# Fitting a nanobody to the sheet of an AtuA-like protein

The surface that this nanobody covered was a stretch of β-sheet and an adjoining loop, where methionine, tyrosines and aliphatic side chains lay alongside charged ones. It belonged to a bacterial AtuA-like ferredoxin-fold domain-containing protein. All structures and binding effects here were inferred by computation, not observed.

Target sequence: MKKLYDIAHSRAGDKGNTLMLSLIPYNEQDYQLLCEKITAEKVKKHLEGIVEGKVIRYELPNISALQFVCYNAMGGGVTTSLSIDTHGKSLSYALLEMKVDM

Starting nanobody: QVQLVESGGGSVQAGGSLRLSCAASGSTLSGYIFGWFRQAPGKEREGVAALLGNGIPIYYADSVKGRFTVSLDNAKNTVYLQMNSLKPEDTALYYCAAARLDGVIVVSAEFYDYWGQGTQVTVSA

Structure prediction before any mutation:
């Protein structure tokens, strides 16, 4: 059982109450594994303390990336101890703590 | 700061083709992500396709894959959407939009700051 940070990197951004998280494998051959294992439903459950709304996953195969758009996050912006105001690393790191069965 | 004007819309029969243009002014294409969005009557706006300002396509909606192609021409400062094999369900007001590329790639509409007025595409059976 590995963590996402072993096989991928992530960046975070926000616009108002909407959080976006990229997920990009270090090796392109892992892209399909991420598509299979890291679903919007799993991300929503993993981040349920932060994200109150839905999570939509976008697949960007031409650049081997996934993007998760998370609605109604952080009660109107980046205001928690896990806030994005520290360059987004806190929330992208939280995503990367997800386990991957491989 | 960038201004966007769409053109090329019109009426075609199913199976036909159209090419939409999005002329950018006030800035060059580099440094932006460009997206094409559409809104049919009574429906929410949806993403159709996106590309980086260097011409790399990054996204196509499943409903348009294999039929639509995004591209750009740096000399004309213009982004294009080539629409082939058009279907009646492609009928919508089509928008060109842009977002600054600042380290995060965006595909959903709420992250785009600059929008054109839209151009109508009507596909008859």
């Amino acid at each position: 059982m590995k963590k996402l940070y072993d096989i991928a990197h992530s960046r975070a951004g926000d616009k108002g109450n909407t959080l976006m998280l990229s997920l990009i494998p270090y090796n392109e051959q892992d892209y399909q594994l991420l598509c299979e294992k890291i679903t919007a439903e799993k991300v929503k459950k993993h981040l349920e303390g932060i994200v109150e709304g839905k999570v939509i996953r976008y697949e960007l195969p031409n650049i081997s990336a996934l993007q998760f758009v998370c609605y109604n996050a952080m009660g109107g912006g980046v205001t928690t101890s896990l806030s994005i105001d520290t360059h987004g690393k806190s929330l992208s790191y939280a995503l990367l703590e997800m386990k991957v069965d491989m | 700061q960038v201004q966007l004007v769409e053109s090329g819309g019109g009426s075609v029969q199913a199976g036909g083709s159209l090419r939409l243009s999005c002329a950018a002014s006030g800035s060059t294409l580099s440094g932006y992500i460009f997206g094409w969005f559409r809104q049919a009557p009574g429906k929410e706006r949806e993403g159709v396709a996106a590309l980086l300002g260097n011409g790399i396509p990054i996204y196509y909606a499943d409903s348009v894959k294999g039929r639509f192609t995004v591209s750009l021409d740096n000399a004309k400062n213009t982004v294009y959407l080539q629409m082939n094999s058009l279907k009646p369900e492609d009928t919508a007001l089509y928008y060109c939009a842009a977002a600054r590329l600042d380290g995060v790639i965006v595909v959903s509409a709420e992250f785009y700051d600059y929008w054109g007025q839209g151009t109508q595409v009507t596909v008859s059976a």

Numbering ran sequentially along each chain, not by an antibody scheme. The binder's CDR2 loop met the target around Tyr58 to Ile63, while CDR3 lay across the strands. Each mutant carried replacements in the best binder so far, the incumbent.

## Tryptophan in place of Glu110

This CDR3 replacement was predicted to be damaging. Glutamate had rested against target Tyr71 and hydrogen-bonded to it; with tryptophan, the binder could not be placed reliably. The bulky indole probably could not reproduce that bond.

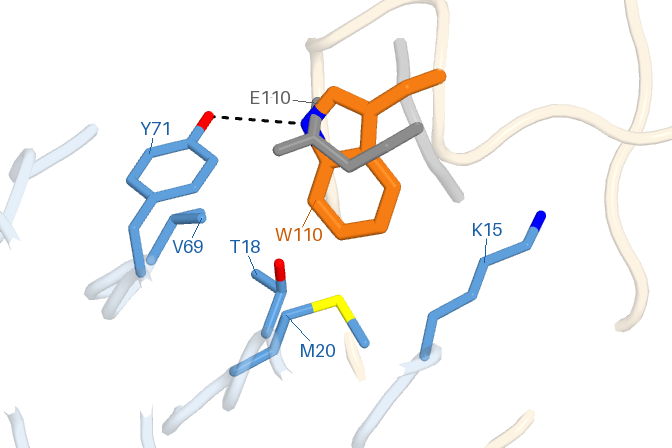
Tryptophan (orange) in place of Glu110 (gray), with target residues including Val69 and Tyr71 in blue. Here and below, any dashes link polar atoms that lie close in one sampled model; the discussion ignores those that don't recur across predictions.

## Glutamine in place of Pro57, tryptophan of Ile58, threonine of Val107, glutamate of Asp113

Predicted affinity decreased. The original residues had engaged target Asn62, Ile63, Tyr58 and Lys15 respectively, the last through a salt bridge. No dependable complex emerged, and no single replacement could be blamed.

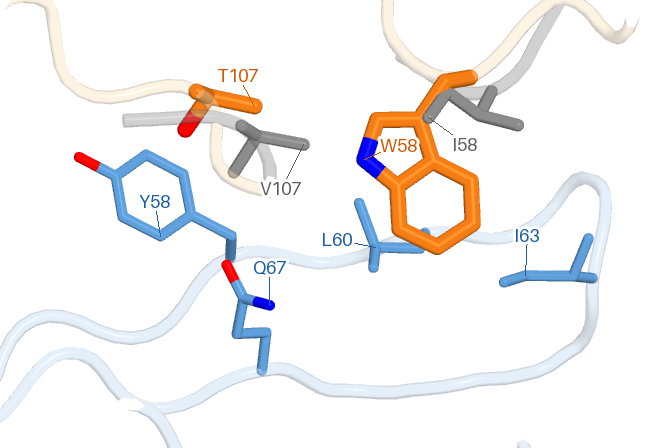
Threonine in place of Val107 and tryptophan in place of Ile58, with target Tyr58, Leu60 and Ile63.

## Leucine in place of Phe111

Leucine was expected to hurt. The CDR3 phenylalanine had covered target Asp14, Lys15, Thr18 and Met20, and without it the binding mode became uncertain. Hydrophobicity alone seemed insufficient for a patch suited to a broad, flat ring.

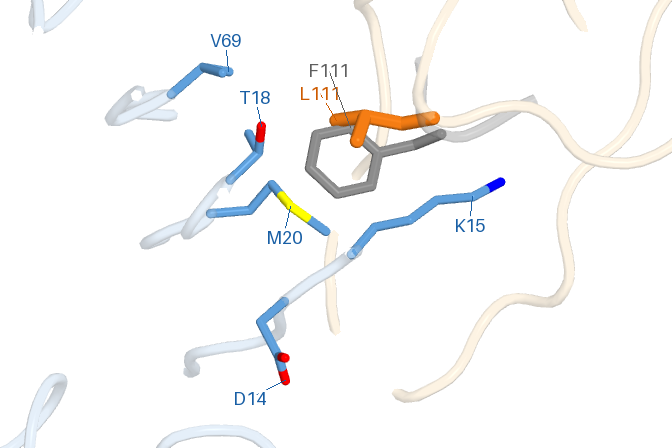
Leucine in place of Phe111, with target Asp14, Lys15, Thr18 and Met20.

## Glutamate in place of Arg100, alanine of Ser108

This CDR3 pair was predicted to be advantageous and became the incumbent. Alanine kept serine's contact with target Tyr58 and added Val69, while binder Val107 reached target Leu60. Shedding a hydroxyl plausibly suited these nonpolar neighbours. Position 100 made no lasting contact in either form, though it may have contributed.

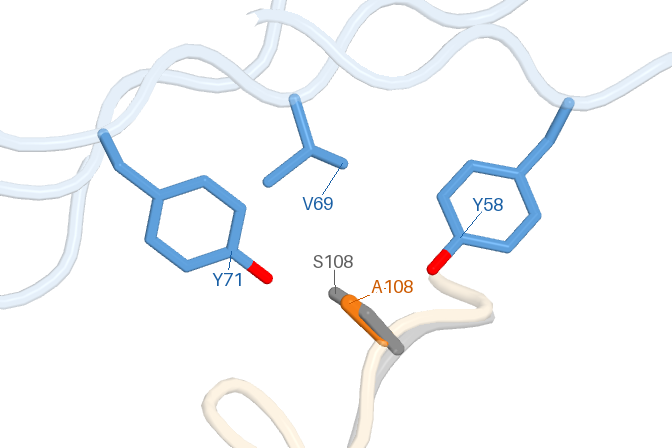
Alanine in place of Ser108, with target Tyr58, Val69 and Tyr71.

## Glutamate in place of Pro57

This mutant was less likely to bind, by the model. Proline's backbone had hydrogen-bonded to target Asn62; glutamate leaned on target Ile63 instead, and the bond passed to binder Ile58. Binder Tyr59 and Val107 lost their respective contacts with target Tyr58 and Leu60, suggesting a costly shift of CDR2.

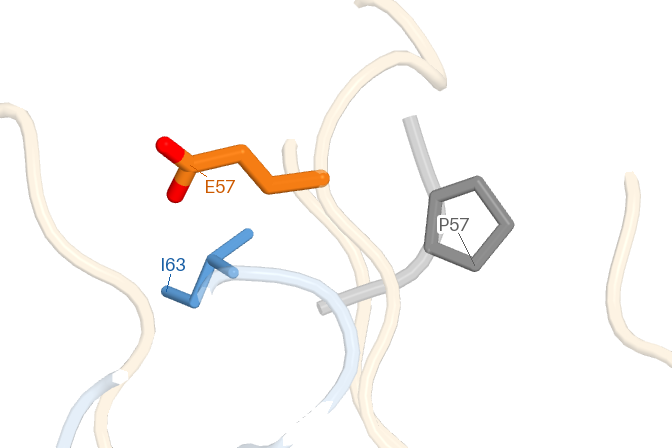
Glutamate in place of Pro57, with target Ile63 and the old binder overlaid on the new pose.

## Leucine in place of Val104

Predicted affinity increased, and leucine joined the incumbent. Valine had touched target Met20; the longer CDR3 side chain reached Arg11 as well. That extra reach probably buried more surface.

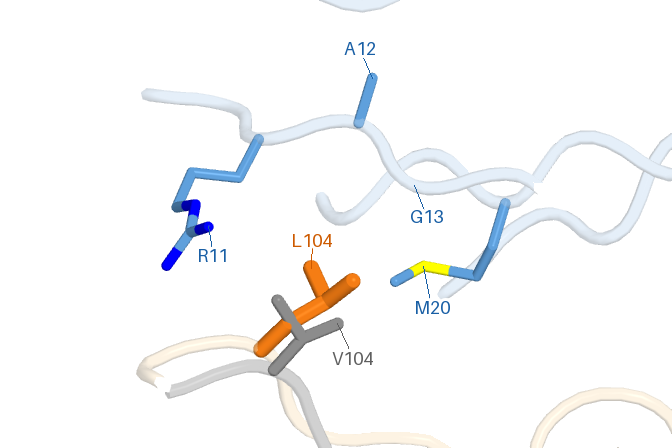
Leucine in place of Val104, with target Arg11 and Met20.

## Phenylalanine in place of Leu104, leucine of Val107

The pair was predicted to be strongly deleterious. Phenylalanine added contacts with target Ala12 and Gly13. However, position 107, while still against target Tyr58 and Leu60, lost the incumbent's backbone hydrogen bond to target Gln67, and binder Ile105 left target Ile63. The added bulk may have unseated CDR3.

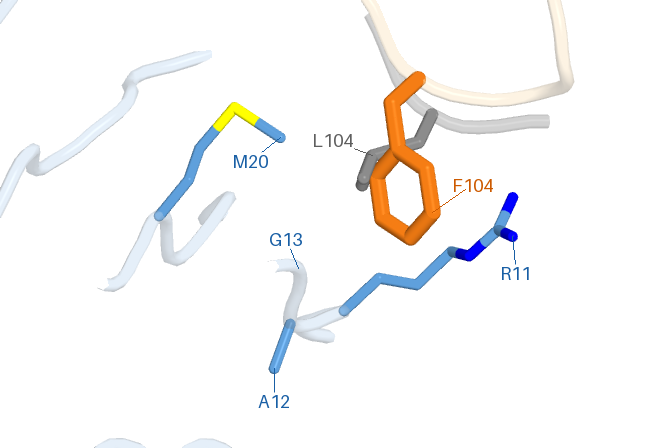
Phenylalanine in place of Leu104, with target Arg11, Ala12, Gly13 and Met20.

## Aspartate in place of Gly103, alanines of Val106 and Val107, leucine of Phe111

This mutant was expected to hurt binding badly. Position 103 lost its backbone bond to target Arg11, position 107 lost target Leu60 and Gln67, and position 111 lost target Asp14. Binder Leu104 and Ile105 also shed contacts. New backbone bonds from Ala106 and Leu111 to target Gln67 and Lys15 apparently could not compensate.

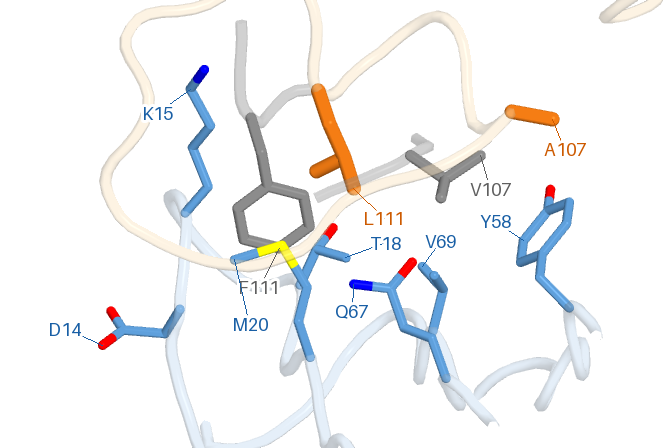
Leucine in place of Phe111 and alanine in place of Val107, with target Lys15, Met20 and Tyr58.

## Serine in place of Asn54, aspartate of Gly103

These replacements were predicted to be neutral, so the incumbent stayed. Position 54, in CDR2, had no steady partner either way. Aspartate traded glycine's backbone bond to target Arg11 for packing and a salt bridge with it, perhaps an even exchange.

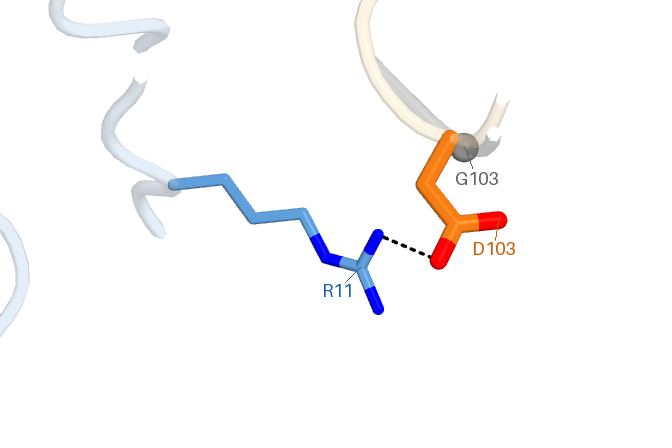
Aspartate in place of Gly103, with target Arg11.

## Glutamate in place of Tyr59, leucine of Ile105, aspartate of Glu110, tyrosine of Phe111

Predicted affinity fell sharply. The originals had contacted target Tyr58, Gln67, Tyr71 and Met20 respectively, among others, and the mutant had no trustworthy placement. Putting a charge where Tyr59's ring had packed was one plausible cause among several.

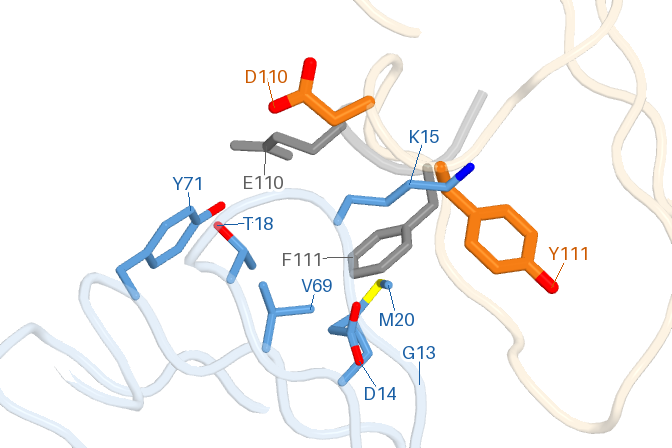
Tyrosine in place of Phe111 and aspartate in place of Glu110, with target Lys15, Met20 and Tyr71.

## Arginine in place of Gly31, valine of Ala99, aspartate of Gly103, tyrosine of Val106

This mutant was predicted to be highly beneficial, and all four replacements entered the incumbent. Val106 had only grazed target Met20 and Gln67, whereas tyrosine settled onto Gly13 and Met20, plausibly because glycine leaves room for a ring. Asp103 formed a salt bridge with target Arg11, and binder Phe111 gained target Val69. Positions 31 in CDR1 and 99 in CDR3 made no persistent contact before or after. The credit belonged to the set.

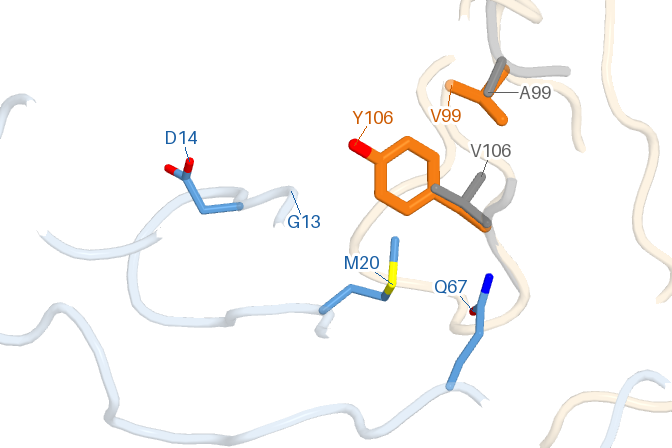
Tyrosine in place of Val106 and valine in place of Ala99, with target Gly13 and Met20.

## Aspartate in place of Ile58, isoleucine of Asp103

Binding became much less likely, by the model, and the binder's position was unresolved. One replacement put a charge where isoleucine had met target Ile63; the other removed the charge paired with target Arg11. Either mismatch could have mattered.

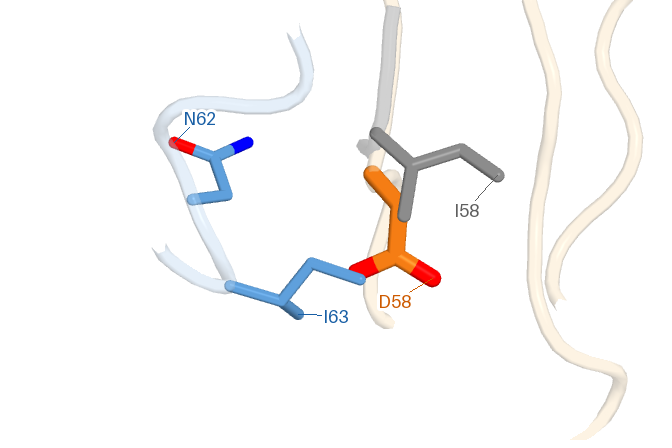
Aspartate in place of Ile58, with target Asn62 and Ile63.

## Lysines in place of Ile58 and Phe111

The lysines were predicted to be severely damaging. Ile58 had rested on target Ile63, and Phe111 on a patch including target Lys15, Met20 and Val69. No convincing complex remained, perhaps because charges are costly to bury, especially beside another lysine.

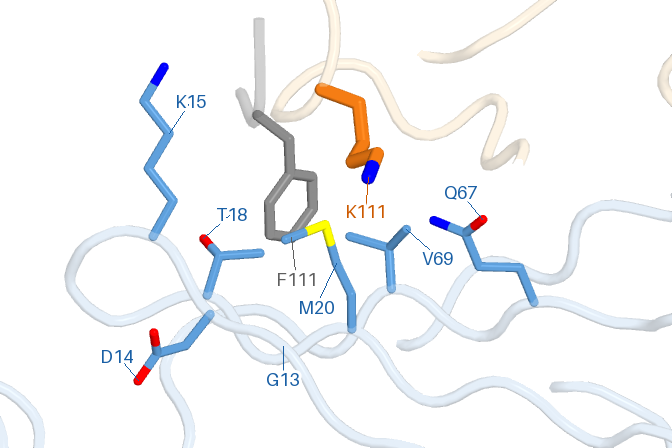
Lysine in place of Phe111, with target Lys15, Met20 and Val69.

## Threonine in place of Asn54, valine of Tyr106

This pair was expected to hurt. Valine gave up the ring's packing against target Gly13 and Met20, merely brushing Met20 and Gln67. Binder Phe111 lost target Val69, although binder Val107 regained its backbone bond to target Gln67. Since position 54 still lacked a steady contact, losing tyrosine was the likelier cause.

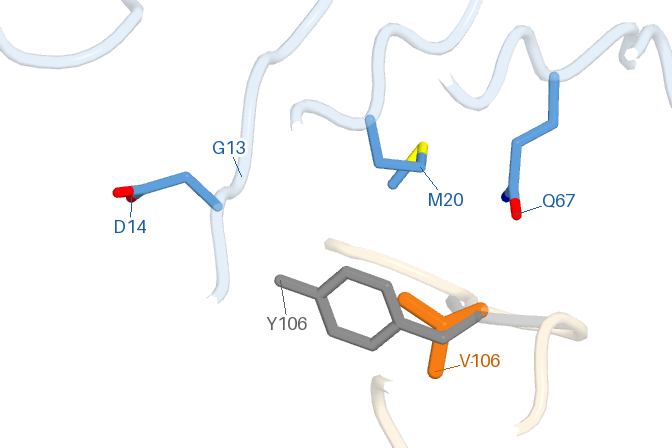
Valine in place of Tyr106, with target Gly13, Met20 and Gln67.

## Serine in place of Pro57

Serine was predicted to be tolerated, but was not carried forward. It preserved the backbone bond to target Asn62 and added another hydrogen bond there, which may only have replaced one to water.

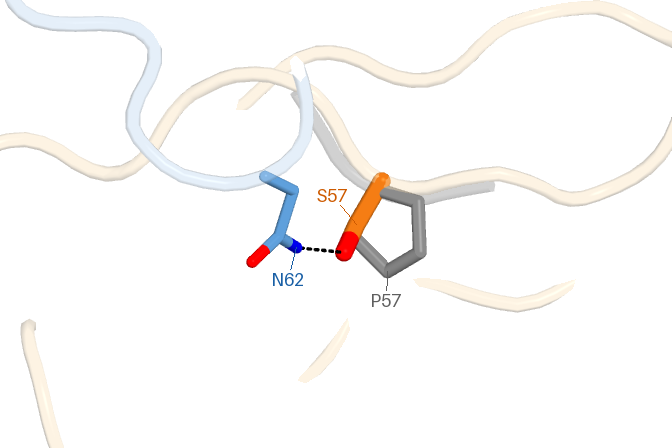
Serine in place of Pro57, with target Asn62.

## Valine in place of Ile58

Predicted affinity was essentially unchanged, and the incumbent stood. Valine lay against target Ile63 as isoleucine had, so a smaller branched side chain seemed sufficient.

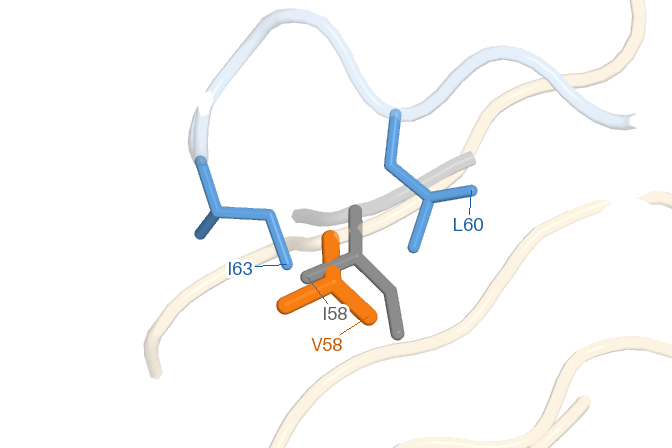
Valine in place of Ile58, with target Leu60 and Ile63.

## Proline in place of Asp103, valine of Ala108

This mutant was predicted to be highly deleterious. Proline touched target Arg11 without the salt bridge, while valine kept alanine's partners, target Tyr58 and Val69. Binder Ile105 gained target Leu60, but binder Tyr106, Glu110 and Phe111 lost packing against target Gly13, Tyr71 and Val69 respectively. Proline's rigidity or valine's bulk may have displaced CDR3.

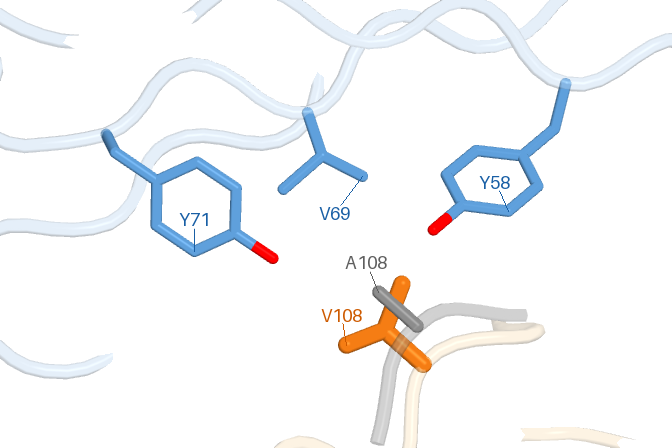
Valine in place of Ala108, with target Tyr58, Val69 and Tyr71.

## The final design and what the target wanted

The best design carried Arg31, Val99, Glu100, Asp103, Leu104, Tyr106 and Ala108. It was much more likely to bind than the start, by the model, with a confidently predicted interface.

Final nanobody: QVQLVESGGGSVQAGGSLRLSCAASGSTLSRYIFGWFRQAPGKEREGVAALLGNGIPIYYADSVKGRFTVSLDNAKNTVYLQMNSLKPEDTALYYCAAVELDDLIYVAAEFYDYWGQGTQVTVSA

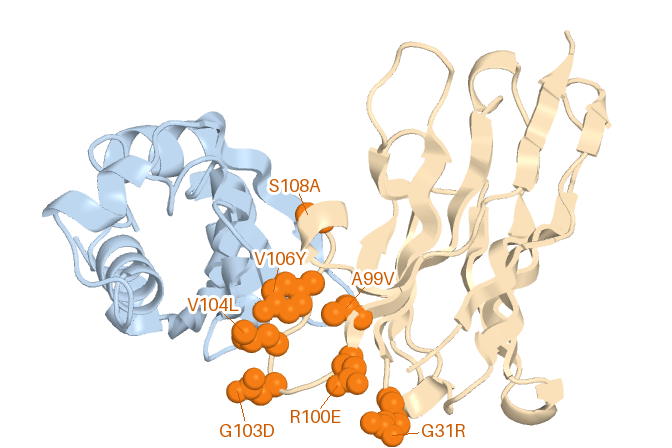
The final complex, with the target pale blue, the binder pale orange and the replaced side chains as orange spheres.

The predictions favored a CDR3 fitted closely to the sheet, with two aromatic rings, Tyr106 and Phe111, sharing target Met20. They favored modest nonpolar side chains nearby: Leu104 against target Arg11, and Val107 and Ala108 against target Tyr58. Binder Asp103, Asp113 and Glu110 paired with target Arg11, Lys15 and Tyr71, although Asp103 was never shown to help alone, and Ile105 bonded through its backbone to target Gln67. In CDR2, they accepted proline or serine at 57 and isoleucine or valine at 58, with Tyr59 retained.

They disfavored glutamate at binder position 57, tryptophan at 110 and leucine at 111. Less certainly, since these came in combinations, they argued against charges at 58, 59 or 111, proline at 103, a small residue at 106, and extra bulk at 104, 107 or 108.